The target is a DUF4936 family protein from Burkholderiales, and the binder is an antibody Fv, numbered sequentially along each chain.

Target sequence: MTDLYIYYRVPAGQAGALASKVRAMQAALGGGQLKRRPGEKDGLQTWMEVYASVTDDFPARLDRAAEEAGLQQHIDGLRHTEVFTDFN

Starting binder, heavy chain then light chain: VH: QVQLQQPGAELVRPGASVKLSCKASGYTFTDNSINWFKQRPDQGLEWIGRINTFTLVVHYNQKFKDKAILTVDRSSSTAYMQLSSLTSEDSAVYYCTRNYGKSSSSFANYYWGQGTSVTVSS VL: DVVMTQTPLSLPVSLGDQASISCRSSQTVQSYYGNSLLHWYLQKPGQSPKLLIYKVSNLASGVPDRFSGSGSGTDFTLKISRVEAEDLGVYFCSQVTDYSHTFGGGTKLEIK

Backbone model:
């Protein structure tokens, strides 16, 4: 089983609008968690989306959903993807 | 029908400044960042910086932080780059670009302006 | 900064030949699930660069399927199965991170 972690930087002034969009996107995808690092640095917050036990096609579905949701205008830089699998 | 329109040429004197324009059409201007690139025939392509047209946050290549200033005018859907203290090393073609789609995962420069040829004459 | 090194610098071909261009990065470009932001561009004389391939292996819209891309880690390859006259020009690879957007030095594909 594969877990997907998506992290990025968010200007503090964008947090409200982006959170609404991410939560709507996650609901449409059937779930997910949204977390952030406590605090901020230089007006930027670090956010993490967490998707547990995803299918092989989920990363592509997520990329399309994120594009359709228009997330990039609220994000500083890239949406970074990390993948983890179960430790036998 | 996304288009990025740039003037074809600018002739400027050493020590002066120039402000290059990039007029966007065919999409909602605030949806995508604008990148700027420098190309000299023997130096290849160099990234100058990126401006988020919604938040106005700018990231510069460190090499250009004292040379270039990126701005936008949202009302005219136009991005600008001002180059200062011009020398012969600044003679180049300058491109503005927009990424492919709205997806942040690609960051591929799909839409290119035709470029502005800046000539710094002695 | 991530340094991108292309080989060869010049690639003379006959029309119909297979062509292969290499791009090497000074740091790993890839993580799991295709997050390698490694792109290929073609620039014809007097024109702006044109995106051919994004994220290692995805063809951009309007790019014919004789083009393909592959690679991982620090080593990436663009291939043309049968070179046509419209394919001549300078090819660039590039990589993107949050604060680094760098290009290879270019490979000139030209007629023998």
């Amino acid at each position: 089983m594969t877990d997907l972690y998506i992290y990025y930087r968010v200007p503090a002034g964008q947090a409200g609008a982006l959170a609404s969009k991410v939560r709507a996107m996650q609901a449409a995808l059937g779930g997910g968690q949204l977390k952030r690092r406590p605090g901020e640095k230089d007006g930027l917050q670090t956010w993490m989306e967490v998707y547990a036990s995803v299918t092989d096609d989920f990363p592509a579905r997520l990329d399309r959903a994120a594009e359709e949701a228009g997330l990039q205008q609220h994000i500083d830089g890239l949406r970074h993807t990390e993948v983890f699998t179960d430790f036998n | 029908q996304v288009q990025l329109q740039q003037p074809g040429a600018e002739l400027v004197r050493p020590g002066a400044s120039v402000k290059l324009s990039c007029k966007a059409s065919g999409y909602t201007f605030t949806d995508n960042s604008i990148n700027w690139f420098k190309q000299r025939p023997d130096q290849g392509l160099e990234w100058i910086g990126r401006i988020n047209t919604f938040t106005l946050v700018v990231h510069y290549n460190q090499k250009f932080k004292d040379k270039a200033i990126l701005t936008v005018d949202r009302s005219s859907s136009t991005a600008y780059m001002q180059l200062s203290s011009l020398t012969s090393e600044d003679s180049a073609v300058y491109y503005c670009t927009r990424n492919y789609g709205k997806s942040s995962s690609s960051f591929a420069n799909y839409y290119w302006g035709q470029g502005t040829s800046v000539t710094v004459s002695s | 900064d991530v340094v991108m090194t292309q080989t060869p610098l010049s690639l003379p071909v006959s029309l119909g030949d297979q062509a292969s261009i290499s791009c090497r990065s000074s740091q790993t470009v890839q993580s799991y699930y295709g997050n390698s932001l490694l792109h290929w561009y073609l620039q014809k004389p007097g024109q702006s660069p044109k995106l051919l391939i994004y994220k290692v292996s995805n063809l951009a819209s309007g790019v014919p399927d004789r083009f393909s891309g592959s690679g991982s880690g620090t080593d990436f390859t663009l291939k043309i199965s049968r070179v046509e006259a419209e394919d001549l020009g300078v090819y660039f690879c590039s990589q993107v991170t949050d604060y680094s957007h760098t290009f290879g030095g270019g490979t000139k594909l030209e007629i023998k």

Every structure and every change in binding described here is a computed prediction; none has been measured.

Trial 1 makes three substitutions in the starting design: heavy-chain tryptophan in place of Phe54, heavy-chain tyrosine in place of Ser103, and light-chain tyrosine in place of Asp98. Phe54 lies against the target's Gln73 and His74, while Ser103 only grazes Glu67. Asp98 rests on Gly77 and Leu78, and its side chain hydrogen-bonds to His80 and to the backbone of Leu78. With these substitutions, the binder likely ranks below the best design so far, so the start is kept. Trp54 now hydrogen-bonds to Gln14 and Tyr103 reaches Gly70, but Tyr98 keeps only packing, against Asp76, Gly77 and Leu78. Losing both Asp98 hydrogen bonds, along with the negative charge, may contribute.

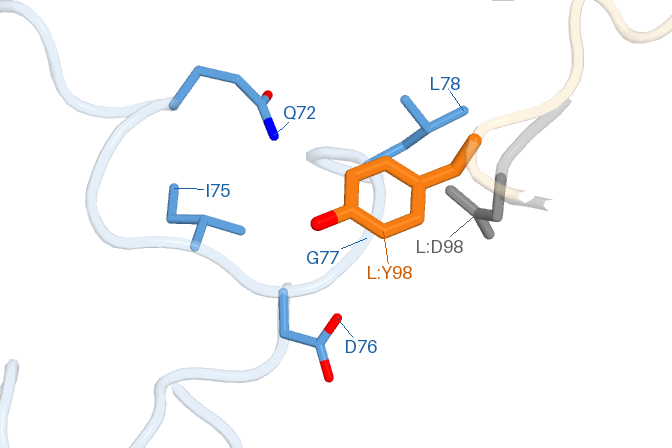
Light-chain tyrosine (orange) in place of Asp98 (gray), with the target's Gln72, Ile75, Asp76, Gly77 and Leu78 in blue and the old binder laid onto the new pose. In every panel, a dashed line is a polar contact in that particular model; the description keeps to bonds found in a majority of the models.

Trial 2 returns to the starting design and places heavy-chain aspartate at Ser104, light-chain asparagine at Tyr32 and light-chain arginine at Asp98. Ser104 packs against the target's Gln72, Tyr32 lightly meets Val83, and Asp98 makes the contacts already described. In silico, the variant's affinity declines sharply relative to the best design so far, which stands. The model finds no reliable placement for this variant, so there are no new contacts to read. Reversing the charge at light-chain position 98 is one plausible cause, but the three substitutions cannot be separated.

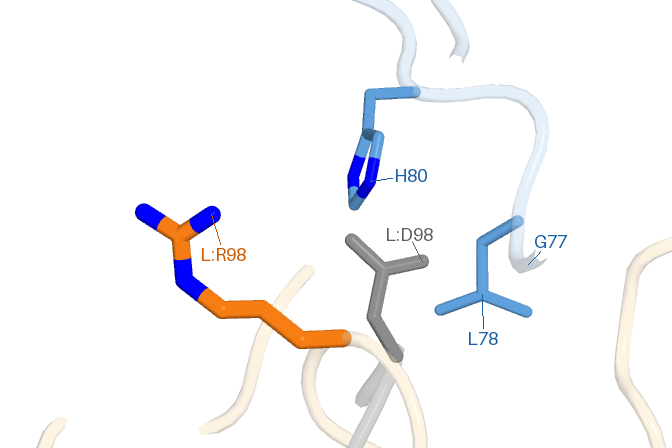
Light-chain arginine in place of Asp98, with the target's Gly77, Leu78 and His80.

Trial 3 puts heavy-chain arginine in place of Ser104 and light-chain valine in place of Leu37. In the starting design, Ser104 packs on the target's Gln72 and Leu37 on its Leu78. The pair may render the binder less potent at binding the target than the best design so far, and it is not carried forward. Arg104 leaves Gln72 and only skims Glu67, while Val37 keeps a faint touch on Leu78. Valine is smaller than leucine, which probably explains the thinner contact there; how much each substitution costs is unknown.

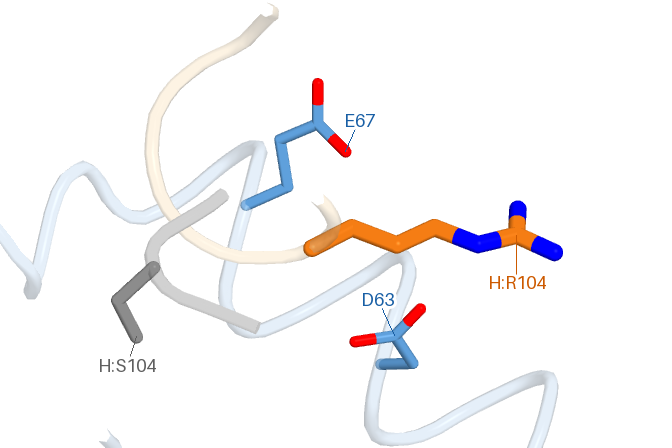
Heavy-chain arginine in place of Ser104, with the target's Asp63 and Glu67 and the old binder laid onto the new pose.

Trial 4 places heavy-chain leucine at Phe54 and heavy-chain glycine at Ser103. Phe54 packs on the target's Gln73 and His74; Ser103 makes only slight contact with Glu67. The likely effect of the two together, as modelled, is that binding gets stronger, and this variant becomes the best design so far. Leu54 still packs on Gln73 but gives up His74, and Gly103 just brushes Gln72. Nearby, heavy-chain Asn52 and Thr53 gain hydrogen bonds to Gln73. The smaller leucine may leave more room for these polar neighbors, though glycine's share is not isolated.

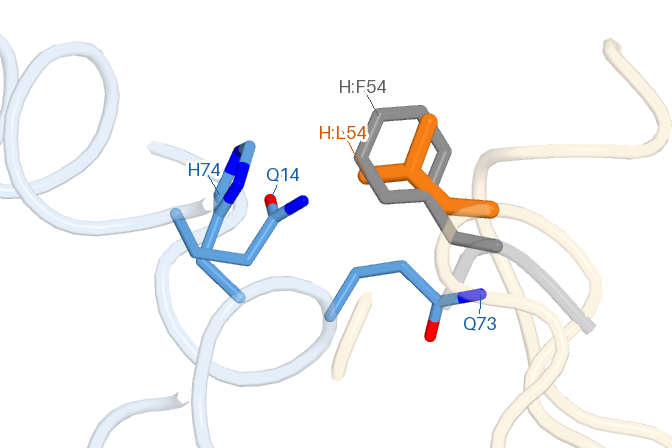
Heavy-chain leucine in place of Phe54, with the target's Gln14, Gln73 and His74.

Trial 5 builds on that design with heavy-chain histidine in place of Thr53 and light-chain lysine in place of Tyr99. Thr53 hydrogen-bonds to the target's Gln73, and Tyr99 both packs on and hydrogen-bonds to Asp76. Modelled in complex with the target, the variant is seemingly a weaker binder, and the best design so far is unchanged. His53 retains only marginal contact with Gln73, and Lys99 holds no lasting contact despite its charge being opposite to that of Asp76. Losing tyrosine's aromatic packing is a likely part of the cost.

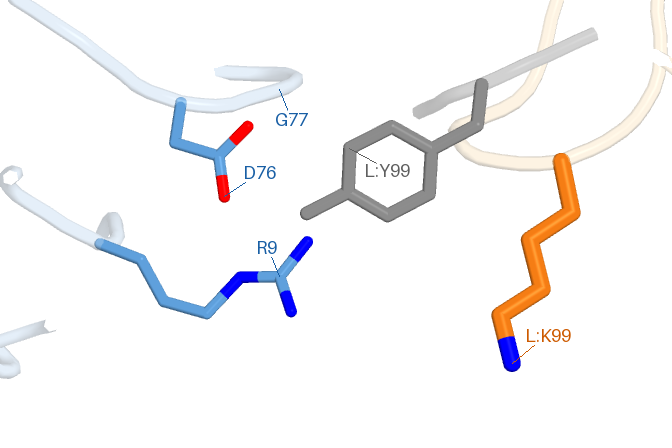
Light-chain lysine in place of Tyr99, with the target's Arg9, Asp76 and Gly77.

Trial 6 combines heavy-chain isoleucine in place of Thr55, heavy-chain aspartate in place of Ser105 and light-chain threonine in place of Gln30. Thr55 packs on the target's Gln14. Ser105 sits loosely near Asp63, Gln72, Leu78 and Arg79, and Gln30 packs on Leu78 and hydrogen-bonds to His80. The combination is predicted to impair binding severely, and it is dropped. No trustworthy pose emerges, so the contacts cannot explain the fall. An added negative charge near the target's Asp63 may be unfavorable, but that is only one candidate among three.

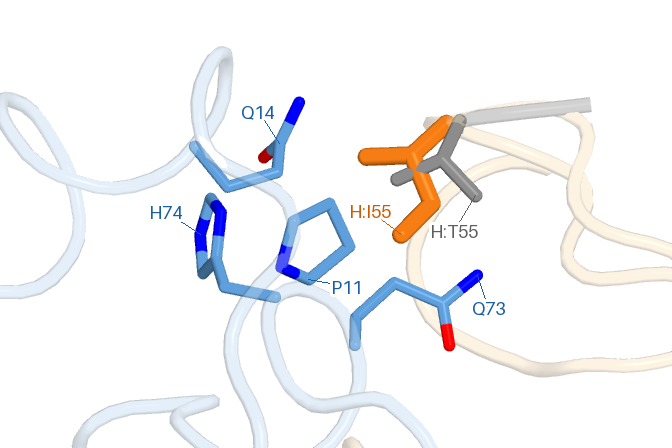
Heavy-chain isoleucine in place of Thr55, laid onto the earlier design's pose, with the target's Pro11, Gln14, Gln73 and His74.

Trial 7 tests heavy-chain isoleucine in place of Thr30 and light-chain histidine in place of Tyr32. Thr30 hydrogen-bonds to the target's Gln73 through its own backbone. Tyr32 hydrogen-bonds to Asp63 and packs on Asp63, Arg79 and Thr81. With both substitutions, the binder likely ranks alongside the best design so far, which is retained. Ile30 keeps the backbone hydrogen bond, as might be expected when only the side chain changes. His32 stays near the same three target residues but touches them weakly, so the tyrosine's fuller contact does not seem essential here.

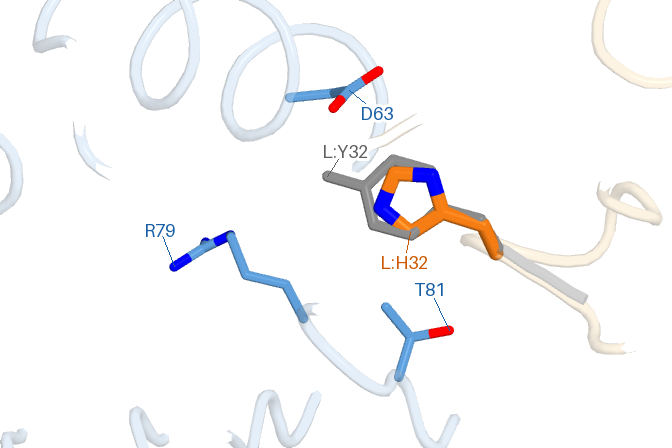
Light-chain histidine in place of Tyr32, with the target's Asp63, Arg79 and Thr81.

Trial 8 introduces heavy-chain glutamine at Thr55, heavy-chain histidine at Lys102 and light-chain methionine at Thr97. Thr55 packs on the target's Gln14, Lys102 on its Gly70, and Thr97 has a slight contact with Leu78. In silico, the variant's affinity declines greatly relative to the best design so far, which remains in place. Gln55 keeps Gln14 and adds a hydrogen bond to the backbone of Gln73, but His102 makes only weak contact and Met97 none that lasts. Light-chain Asp98 also loses its hydrogen bonds to Leu78 and His80. That loss may matter more than the gain at position 55.

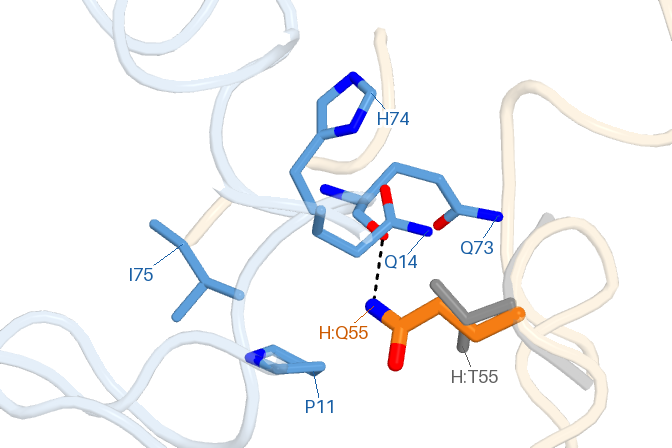
Heavy-chain glutamine in place of Thr55, with the target's Pro11, Gln14, Gln73, His74 and Ile75.

Trial 9 has heavy-chain aspartate in place of Asn32 and light-chain arginine in place of Tyr32. The heavy-chain Asn32 barely meets the target's Gln73, whereas the light-chain Tyr32 hydrogen-bonds to Asp63 and packs on Asp63, Arg79 and Thr81. The pair may render the binder less potent at binding the target than the best design so far, which is kept. Heavy-chain Asp32 is as peripheral as before, but light-chain Arg32 finds no stable partner. The target's Arg79 lies close to this position, so repulsion between like charges is a possible reason.

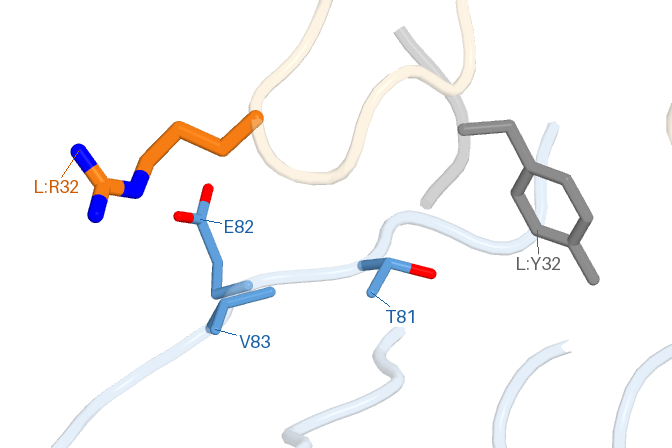
Light-chain arginine in place of Tyr32, with the target's Thr81, Glu82 and Val83 and the old binder laid onto the new pose.

Trial 10 substitutes heavy-chain glycine for Ser33 and light-chain methionine for Tyr99. Ser33 makes a backbone hydrogen bond to the target's Gln73; Tyr99 packs on and hydrogen-bonds to Asp76. The likely effect, as modelled, is that binding gets neither stronger nor weaker, and the best design so far stays. Gly33 preserves the backbone hydrogen bond, and Met99 moves its packing to Gly77. Heavy-chain Arg50 gains a hydrogen bond to Gln73 while light-chain Asp98 loses its main contacts, so gains and losses may roughly cancel.

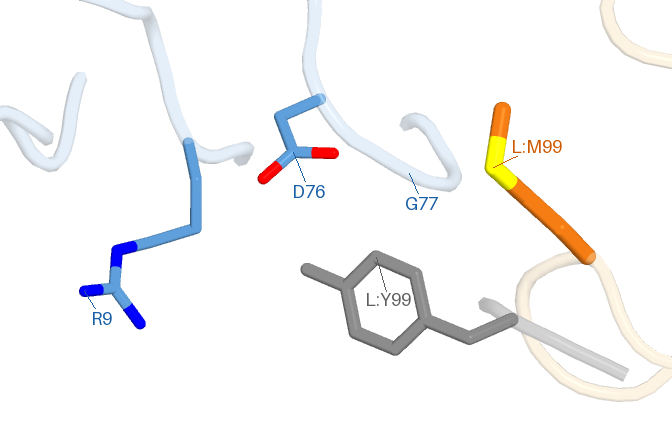
Light-chain methionine in place of Tyr99, with the target's Arg9, Asp76 and Gly77.

Trial 11 makes heavy-chain glycine replace Asp31, heavy-chain valine replace Phe107 and light-chain alanine replace Tyr99. Asp31 hardly contacts the target's Gln73. Phe107 packs on Gln72, Gly77 and Leu78, and Tyr99 engages Asp76. Modelled with the target, the variant is seemingly a far weaker binder, and it is discarded. The pose is too uncertain to give new contacts. Two aromatic side chains are exchanged for much smaller ones, and lost packing is a reasonable inference, though not one that can be assigned to either position alone.

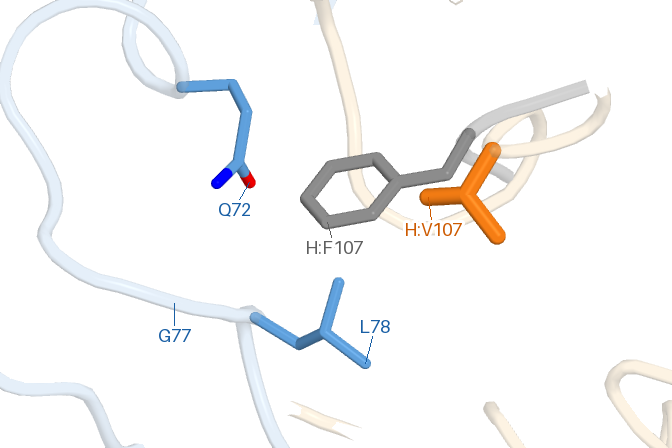
Heavy-chain valine in place of Phe107, with the target's Gln72, Gly77 and Leu78.

Trial 12 joins heavy-chain asparagine in place of Thr55 with light-chain glutamate in place of Ser31 and light-chain phenylalanine in place of Tyr33. Thr55 packs on the target's Gln14, Ser31 slightly touches Thr81, and Tyr33 packs on Leu4 and Pro59. The trio is predicted to improve binding, and it becomes the best design so far. Phe33 now packs on Leu4, Ile6, Pro59, Asp63 and Thr81, with a backbone hydrogen bond to Thr81. Asn55 and Glu31 make only light contacts. Phenylalanine lacks tyrosine's polar hydroxyl, which may suit this largely greasy patch, even as Asp98 loses contacts elsewhere.

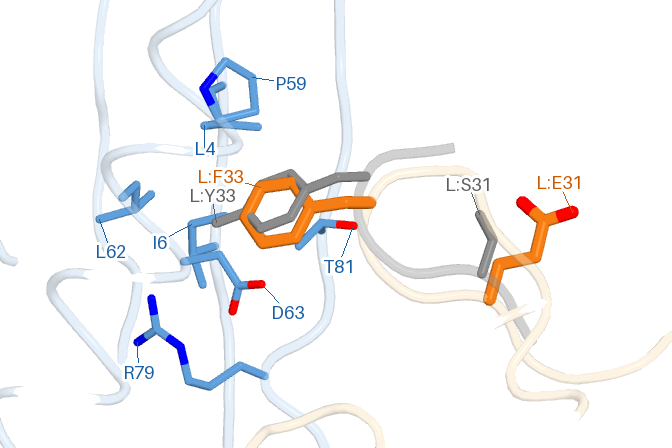
Light-chain phenylalanine in place of Tyr33 and glutamate in place of Ser31, with the target's Leu4, Ile6, Pro59, Leu62, Asp63, Arg79 and Thr81.

Trial 13 changes two light-chain residues: alanine in place of Val56 and isoleucine in place of His101. Neither original residue has a lasting contact with the target. With both substitutions, the binder likely ranks above the best design so far and takes its place. The new residues do not touch the target either. Elsewhere, Phe33 adds packing on Leu62 and Asp98 recovers its contacts with Leu78, while light-chain Lys55 loses a salt bridge with Asp63. Any benefit must be indirect, and the contacts do not show how it arises.

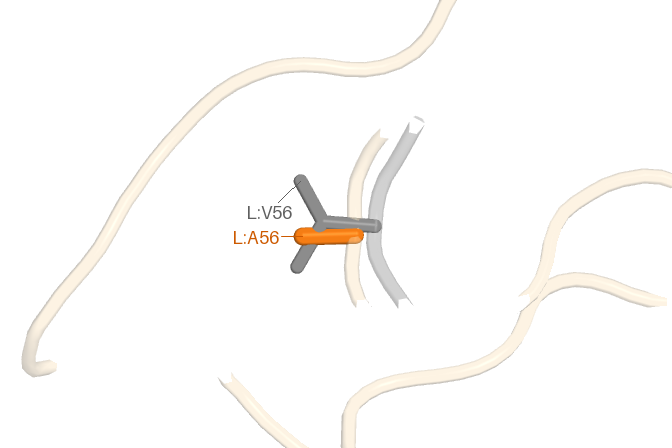
Light-chain alanine in place of Val56, with no target residue close enough to be drawn.

Trial 14 adds heavy-chain tyrosine in place of Gly101 and light-chain tryptophan in place of Tyr99. Gly101 barely reaches the target's Glu67, and Tyr99 packs on and hydrogen-bonds to Asp76. In silico, the variant's affinity declines relative to the best design so far, which is retained. Tyr101 packs on Glu67 and the Lys55 salt bridge with Asp63 returns, yet Trp99 shifts to Arg9 and leaves Asp76. Tryptophan is aromatic but bulkier and lacks the hydroxyl, which may explain the lost partner.

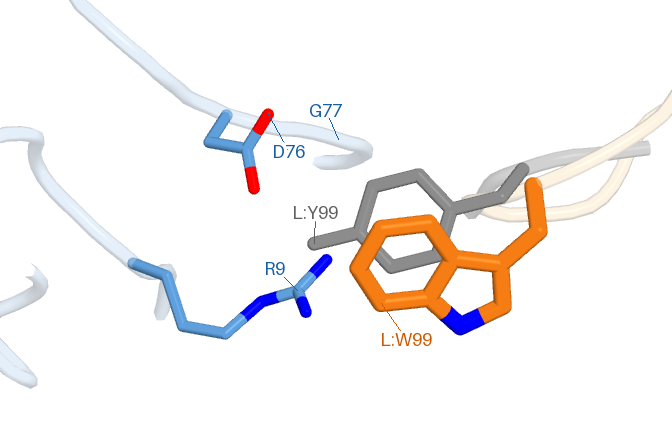
Light-chain tryptophan in place of Tyr99, with the target's Arg9, Asp76 and Gly77.

Trial 15 pairs heavy-chain isoleucine in place of Phe107 with light-chain arginine in place of Asp98. Phe107 packs on the target's Gln72, Gly77 and Leu78; Asp98 packs on Gly77 and Leu78 and hydrogen-bonds to His80 and the Leu78 backbone. The pair may render the binder far less potent at binding the target than the best design so far, so it goes no further. Ile107 keeps no steady contact, and Arg98 sits near the target's Arg9, where like charges should repel. Both changes plausibly hurt.

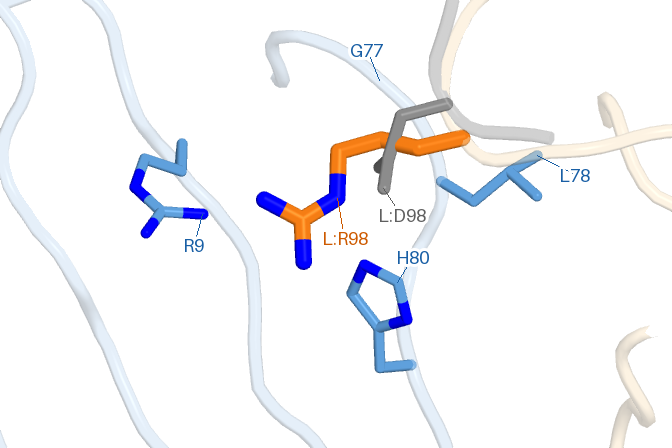
Light-chain arginine in place of Asp98, with the target's Arg9, Gly77, Leu78 and His80.

Trial 16 uses heavy-chain asparagine in place of Gly101 and light-chain alanine in place of Asp98. Gly101 has only a glancing contact with the target's Glu67, while Asp98 has the packing and hydrogen bonds just described. The likely effect, as modelled, is that binding gets much weaker, and the best design so far holds. Asn101 gains a hydrogen bond to Glu67 and packs on it, but Ala98 keeps only packing on Gly77. Alanine's side chain cannot hydrogen-bond, so the loss of Asp98's polar contacts probably contributes.

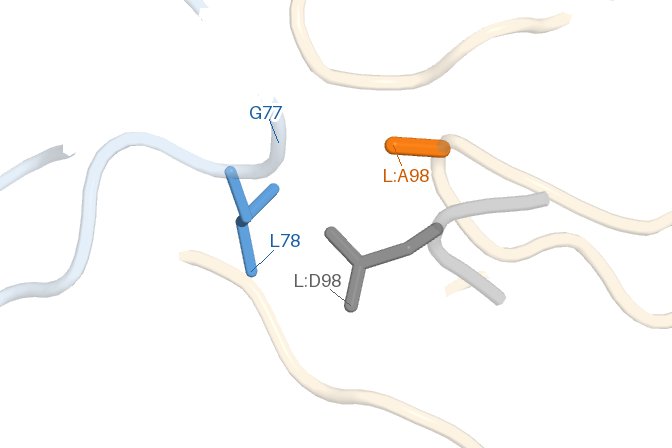
Light-chain alanine in place of Asp98, with the target's Gly77 and Leu78 and the old binder laid onto the new pose.

Trial 17 places heavy-chain asparagine at Ser33 and light-chain tyrosine at Phe33. Ser33 hydrogen-bonds to the target's Gln73 through both backbone and side chain. Phe33 packs on Leu4, Ile6, Pro59, Leu62 and Thr81, with a backbone hydrogen bond to Thr81. Modelled in complex with the target, the variant is seemingly a weaker binder, and it is not adopted. Asn33 barely meets Gln73, and Tyr33 keeps Leu4, Pro59 and the backbone bond but loses Ile6 and Leu62. The added hydroxyl may fit poorly beside those nonpolar side chains.

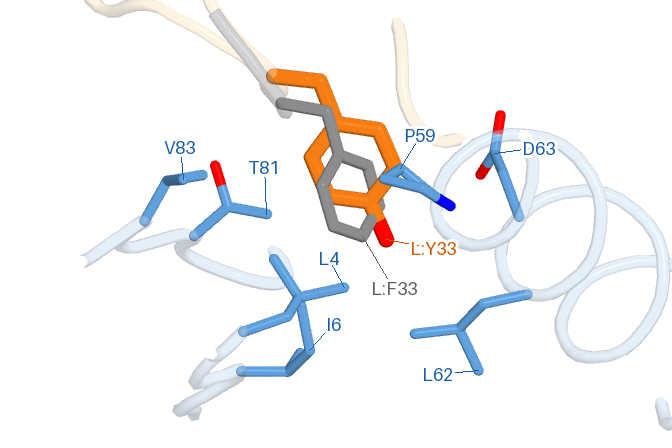
Light-chain tyrosine in place of Phe33, with the target's Leu4, Ile6, Pro59, Leu62, Asp63, Thr81 and Val83.

The overall best is the design from trial 13, predicted to bind far better than the start. It carries heavy-chain Leu54, Asn55 and Gly103, and light-chain Glu31, Phe33, Ala56 and Ile101.

Final binder, heavy chain then light chain: VH: QVQLQQPGAELVRPGASVKLSCKASGYTFTDNSINWFKQRPDQGLEWIGRINTLNLVVHYNQKFKDKAILTVDRSSSTAYMQLSSLTSEDSAVYYCTRNYGKGSSSFANYYWGQGTSVTVSS VL: DVVMTQTPLSLPVSLGDQASISCRSSQTVQEYFGNSLLHWYLQKPGQSPKLLIYKASNLASGVPDRFSGSGSGTDFTLKISRVEAEDLGVYFCSQVTDYSITFGGGTKLEIK

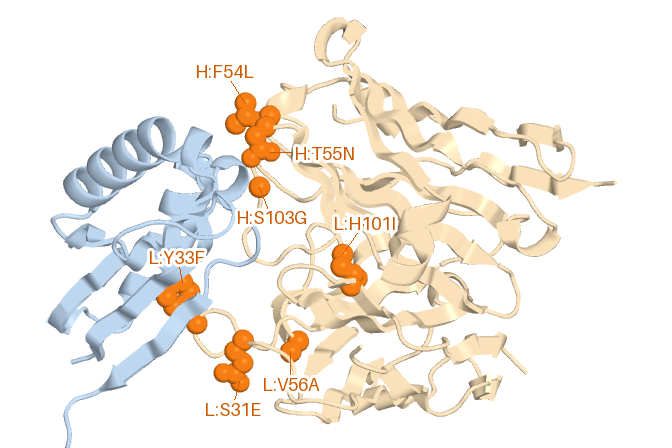
The whole final complex, with the target in pale blue, the binder in pale orange and the side chains that differ from the start as orange spheres.

What does this target want from a binder? The predictions favor an acid at light-chain position 98, facing Gly77, Leu78 and His80: tyrosine, alanine and arginine all appear in weaker variants, always alongside other changes. They favor phenylalanine at heavy-chain position 107, since valine and isoleucine both accompany large losses. At light-chain position 33, phenylalanine suits the nonpolar patch around Leu4 and Ile6 better than tyrosine, a preference seen in both directions of exchange, though never in isolation.

Around Gln73, the best design relies on heavy-chain Ser33, Asn52 and Thr53 for hydrogen bonds, beside leucine at 54. Bulkier asparagine at 33 and histidine at 53 sit in weaker variants, while glycine at 33 holds level. At 55, asparagine belongs to an improved design, while isoleucine and glutamine belong to much weaker ones. Light-chain position 99 seems best left as tyrosine against Asp76, although methionine comes through in a variant that holds level. Above all, the predictions advise against positive charge at light-chain positions 98 and 32, near the target's arginines, and against counting contacts alone: both substitutions at heavy-chain position 101 strengthen contact with Glu67, yet sit in weaker variants.